Client: The target is the copper chaperone CopZ from Methanococcales, or possibly one domain of it: MEELKLKITGMSCQMCVKTIKNLLSELEGVINVDIDLEAGIGIITYDEKIVNEEEILKNEAFELYPAEKLAN

The starting binder is a nanobody: DVQLVESGGGLVQAGGSLRLSCAASGFTFSSYGMYWGRQAPGKGREWVSSIFPDGSTTAYASSVKGRFTISRDNAKNTLYLQMNNLKPEDTALYYCAKEGDSQNEEDYWGQGTQVTVSS

Folding the sequences together gives this model.
Amino acid sequence: MEELKLKITGMSCQMCVKTIKNLLSELEGVINVDIDLEAGIGIITYDEKIVNEEEILKNEAFELYPAEKLAN
Amino acid sequence: DVQLVESGGGLVQAGGSLRLSCAASGFTFSSYGMYWGRQAPGKGREWVSSIFPDGSTTAYASSVKGRFTISRDNAKNTLYLQMNNLKPEDTALYYCAKEGDSQNEEDYWGQGTQVTVSS
Repeated sequence: MEELKLKITGMSCQMCVKTIKNLLSELEGVINVDIDLEAGIGIITYDEKIVNEEEILKNEAFELYPAEKLAN
Repeated sequence: DVQLVESGGGLVQAGGSLRLSCAASGFTFSSYGMYWGRQAPGKGREWVSSIFPDGSTTAYASSVKGRFTISRDNAKNTLYLQMNNLKPEDTALYYCAKEGDSQNEEDYWGQGTQVTVSS
């Protein structure tokens, strides 16, 4: 299991968080999506045998809410 | 109290269309995001579609994208789901839902309206 830590911009309401969680949960291999709206930070736990960071970052959610990978 | 009353479900042949409505009361409708979920027999609840408070942004589950359209009429406190090209796999109890007041509050759900798609 790996974690992808992101800075997510443009999140202004709780529906933003729910939409991102719902879209990412459809990807096979994504295990958990934890989003802090106030901080603008998302932590995605995934099975690296099934999905990788590139596939996660290409998700439709990040067309709506641009994100960039954070260190560690 | 928050009330969400779904209607418009029914029996329809595959390839057909239905339009679901959700009448909302007990809260400031235009201040909240709304969404549709569904639950097929023997399965867990599945997110279907979301719409932002002002109606400006929508999102769809991959299984319904291109076939379903979510909309809202904030003047009438009503949420809609236009379902086209229905498939037997769309058979489920469809729920209207209001996002919770904060990230830690549970969402509110209606009782649902049954949609049955025959082959």

Which part of CopZ are we looking at?

Consultant: The site is mostly helical, covering Q14 to T19, N22, L23, E26, L37, E60 and L64. Loops add G10, S12, C13 and Y65, and a strand adds I35 and D36. Numbering is sequential along each chain, with no antibody scheme. Every structure and binding outcome we discuss is a computational prediction rather than a measurement.

Client: Take the starting nanobody as the reference, meaning the best design so far. How does G33N/G100Y compare?

Consultant: These glycines sit in CDR1 and CDR3, and their contacts are unknown because the start cannot be placed reliably on CopZ. The mutant is predicted to bind more weakly. Its placement is also uncertain, and neither swap can be blamed individually.

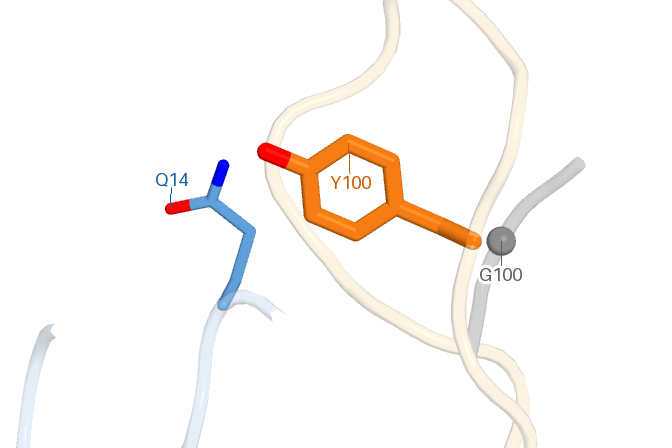
G100Y is shown near target Q14, with the old binder overlaid on the new pose, the old side chain gray, the new one orange and the target blue. These views use one predicted model apiece and draw its polar contacts as dashes; the text goes by what most predictions agree on, which may be fewer bonds.

Client: What about T57N in CDR2?

Consultant: The threonine's partners are likewise unknown. Predicted affinity hardly changes, and there is still no dependable pose to interpret. The start remains the reference.

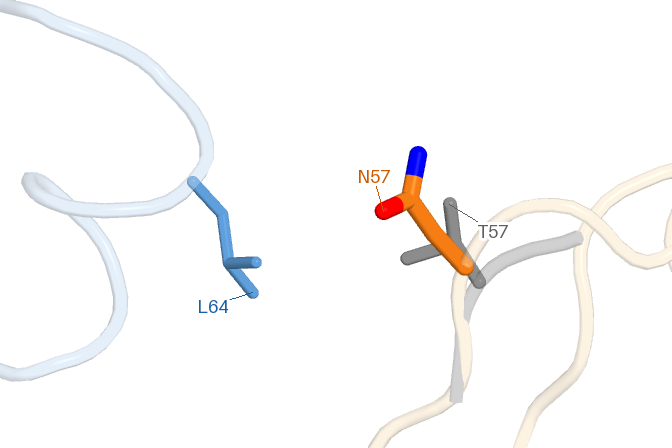
T57N is shown with target L64.

Client: And F52E, in the same loop?

Consultant: No contacts can be assigned to the phenylalanine. With glutamate, the modelled interaction gets stronger. A credible pose appears, in which E52 rests against target Y65 and hydrogen-bonds to it, so a polar tip may suit this spot better than a bare ring. This mutant becomes the reference.

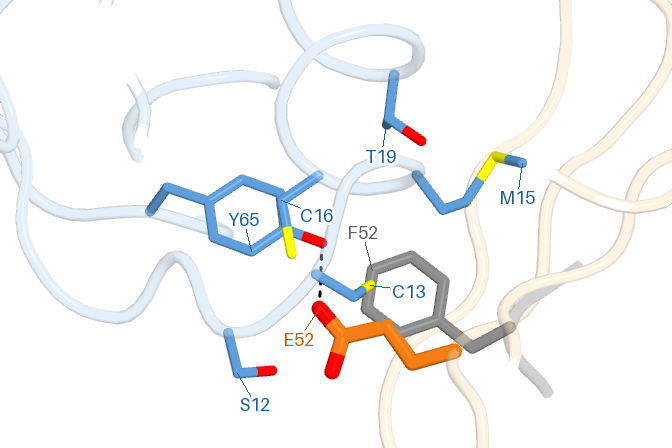
F52E is shown among target S12, C13, M15, C16, T19 and Y65.

Client: Keeping E52, what does M34V do?

Consultant: M34, in CDR1, only grazes target M15. The swap is predicted to be harmless, though it brings no gain and is not kept. Valine grazes the same residue, suggesting that this side chain adds little to the interface.

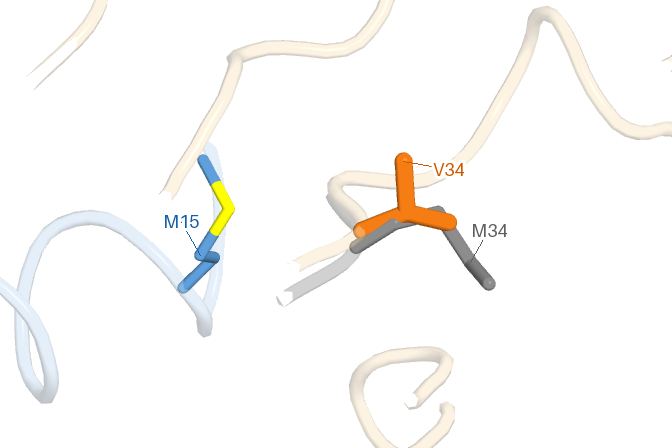
M34V is shown beside target M15.

Client: How about Q103F in CDR3?

Consultant: Q103 hydrogen-bonds to the backbone of target I35 and L37, while its own backbone bonds to target Q14. Predicted affinity decreases. Phenylalanine merely leans on Q14, and that packing probably cannot replace the bonds of the glutamine amide.

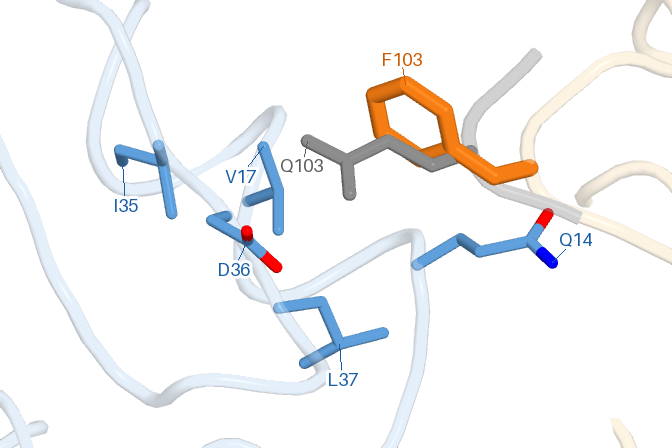
Q103F is shown with target Q14, V17, I35, D36 and L37.

Client: What happens with E99S?

Consultant: This CDR3 glutamate lies against target C13, Q14 and M15 and hydrogen-bonds to the backbone of Q14 and M15. The modelled interaction stays about as strong, so the reference stands. Serine still touches Q14 and M15 but lacks those bonds. The contacts do not explain why that costs so little.

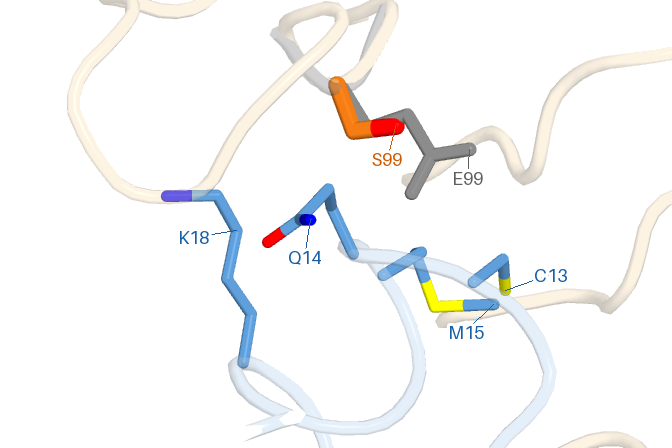
E99S is shown with target C13, Q14, M15 and K18.

Client: And Q103Y?

Consultant: It replaces the same glutamine that links to target Q14, I35 and L37, and it is expected to reduce affinity. Tyrosine only brushes Q14. Its hydroxyl can form hydrogen bonds, but the rigid ring presumably cannot put it where the amide sits.

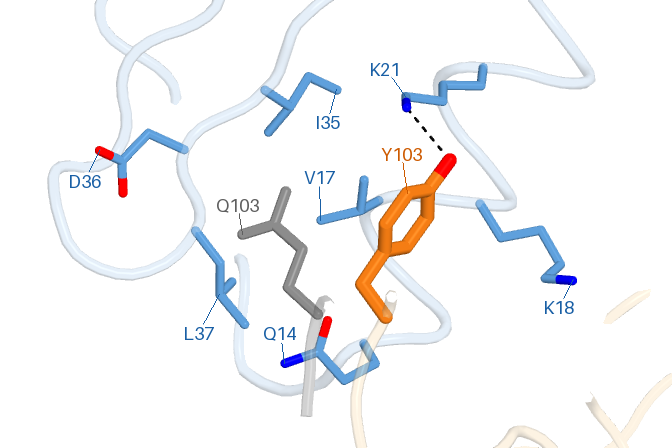
Q103Y is shown with target Q14, V17, K18, K21, I35, D36 and L37.

Client: How does G100L fare?

Consultant: G100 has only glancing contact with target Q14. The swap is predicted to be harmful. Leucine engages Q14 no further, and although binder T57 and K65 now meet target Y65 and E60 respectively, Q103 loses its bond to target L37. A bulky residue here may distort CDR3.

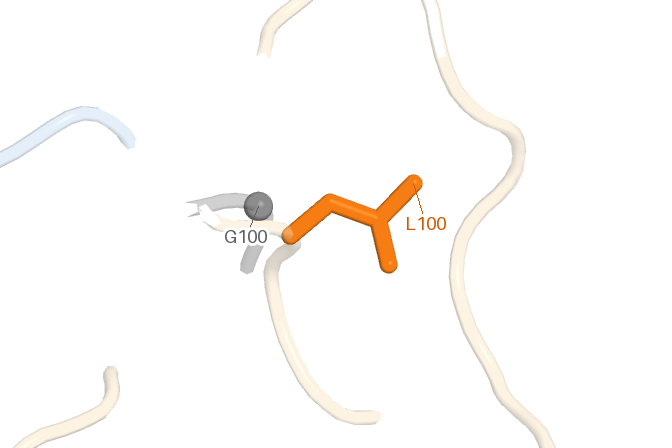
G100L is shown with no target residue near enough to draw.

Client: What about G33V?

Consultant: G33 just skims target M15. Predicted affinity decreases sharply, and the nanobody no longer has a reliable pose. The position may need glycine's small size or backbone freedom, which would also fit G33N/G100Y.

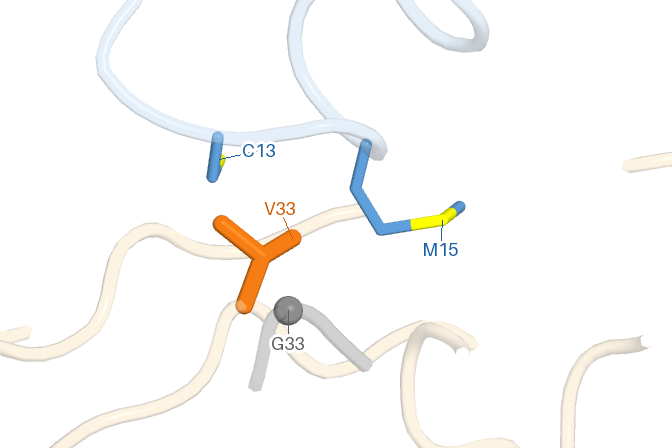
G33V is shown with target C13 and M15.

Client: And S50G in CDR2?

Consultant: S50 sits against target M15 and hydrogen-bonds to target T19. The mutant is predicted to bind about as tightly, and it is not carried forward. The T19 bond disappears, and both position 50 and E99 lose their packing against M15. Binder W47 gains contact with target K18, which may compensate.

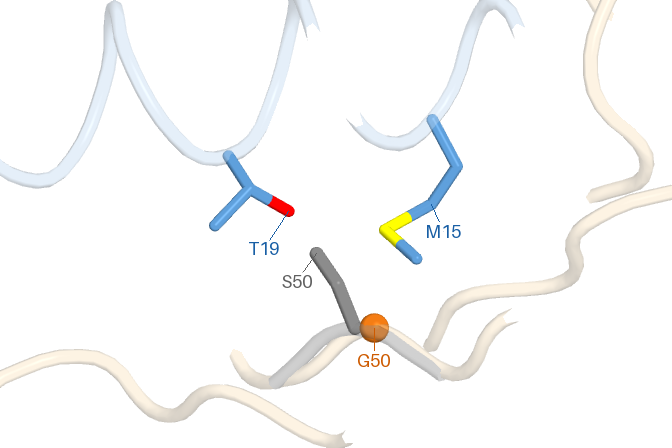
S50G is shown with target M15 and T19.

Client: What does D107I do?

Consultant: D107, in CDR3, forms a salt bridge with target K18. The modelled interaction gets much weaker, and no trustworthy pose remains. Isoleucine cannot pair with lysine's positive charge, so the bridge is probably an important anchor.

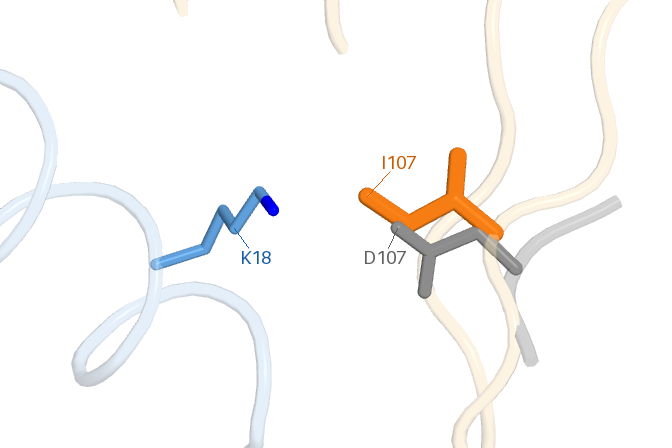
D107I is shown beside target K18.

Client: How about E52K/T57N together?

Consultant: In the reference, E52 touches and hydrogen-bonds to target Y65, while T57 rests on target L64. The pair is expected to enhance affinity and becomes the new reference. K52 hydrogen-bonds to target S12 and the G10 backbone, and lies along M15 and C16. N57 bonds to the backbone of target L64 and nestles against L64 and Y65.

Lysine's reach and asparagine's amide plausibly suit these backbone groups. T57N alone makes little difference in the starting design, but that background has F52, so the credit here cannot be divided.

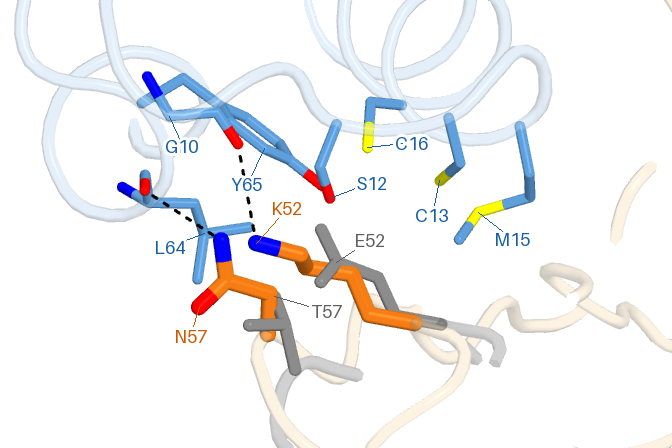
E52K/T57N is shown with target G10, S12, C13, M15, C16, L64 and Y65.

Client: From there, what does N57G do?

Consultant: It removes the side chain engaging target L64 and Y65. This mutant is predicted to bind far more weakly. Glycine scarcely reaches L64, and K52 loses its contacts with target G10, M15 and C16. New contacts from binder K52, S62 and Q103 to target Y65, E26 and Q14, respectively, apparently fall short of compensating. A side chain at 57 may help seat the whole of CDR2.

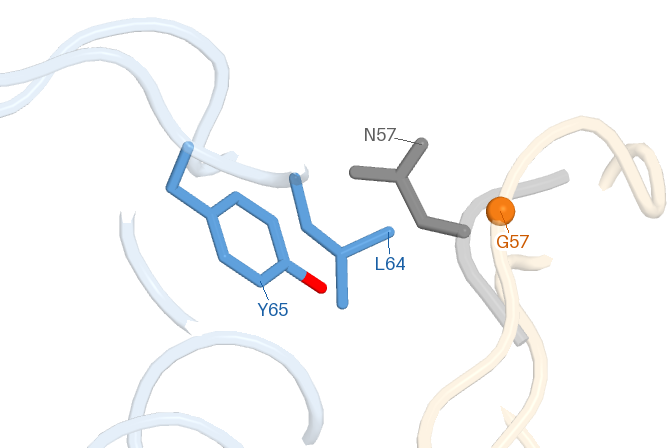
N57G is shown with target L64 and Y65.

Client: What about Q103Y with K52 and N57 present?

Consultant: Q103 still bonds to target Q14, I35 and L37 in this reference. Predicted affinity again decreases. Tyrosine now presses against Q14, and K52 picks up target Y65, but the missing hydrogen bonds probably matter more.

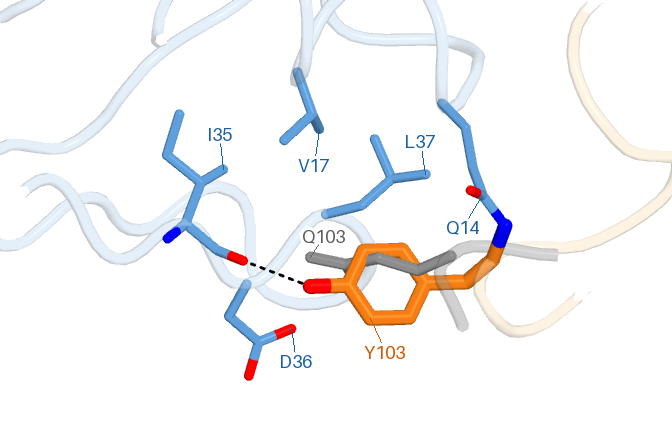
Q103Y is shown with target Q14, V17, I35, D36 and L37.

Client: And E99M/Q103L?

Consultant: E99 covers target C13 to M15 and bonds to the backbone there, while Q103 links to Q14, I35 and L37. Together the swaps are predicted to be very harmful. Methionine contacts target Q14, M15 and K18, and leucine contacts Q14, but the hydrogen bonds at both positions vanish, as does the one from K52 to target G10. Nonpolar side chains likely leave the target's backbone groups unsatisfied, though neither swap is isolated.

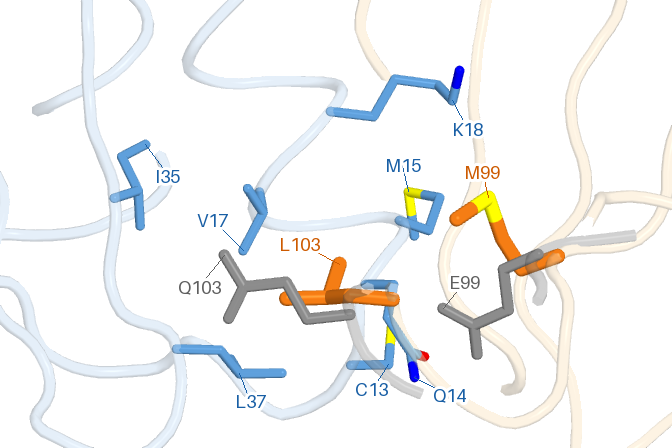
E99M/Q103L is shown with target C13, Q14, M15, V17, K18, I35 and L37.

Client: How does Y35A in CDR1 compare?

Consultant: Binder Y35 makes only marginal contact with target M15. The swap is predicted to be helpful, so it joins the reference. Alanine packs against M15, while K52 gives up its own contact with that residue. Removing the large ring may let the methionine settle against a small nonpolar side chain.

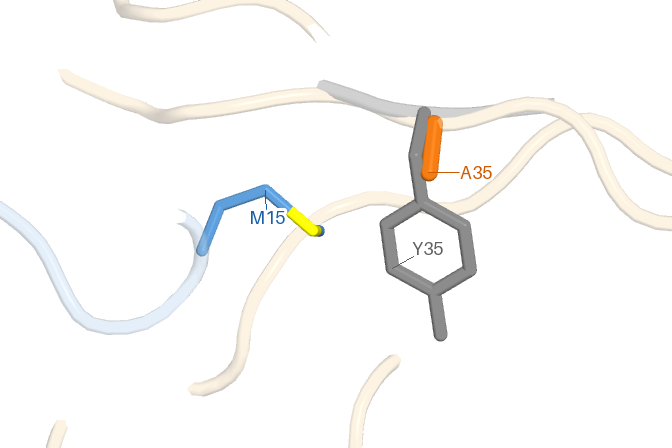
Y35A is shown beside target M15.

Client: Which design is best overall?

Consultant: The one carrying Y35A/F52K/T57N relative to the start. It has a confidently modelled interface and is predicted to bind far more tightly than the starting nanobody: DVQLVESGGGLVQAGGSLRLSCAASGFTFSSYGMAWGRQAPGKGREWVSSIKPDGSNTAYASSVKGRFTISRDNAKNTLYLQMNNLKPEDTALYYCAKEGDSQNEEDYWGQGTQVTVSS

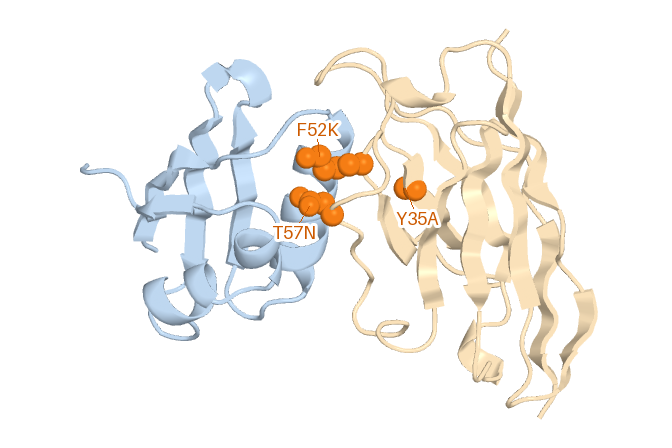
The final complex is shown with the target pale blue, the binder pale orange and the side chains that differ from the start as orange spheres.

Client: So what does CopZ want from a binder?

Consultant: The predictions favor polar side chains that reach its exposed backbone. In CDR2, that means a long lysine at 52 for target G10 and an asparagine at 57 for target L64, both also resting on target Y65. In CDR3, they favor glutamine at 103 for target I35 and L37, plus an acidic residue at 107 opposite the charge of target K18.

Near target M15, small residues are favored: glycine at binder position 33 and alanine at 35. Binder S50 and E99 also contact M15, though they tolerate glycine and serine respectively. The framework completes the modelled interface, with W47 against target N22 and L23, the S62 backbone bonded to target E26, and K65 paired with target E60, but no swap tests these.

The predictions argue against adding bulk at binder positions 33 or 100, putting an aromatic ring at 103, cutting 57 back to glycine, replacing the charge at 107 with a hydrophobic group, or making 99 and 103 nonpolar together.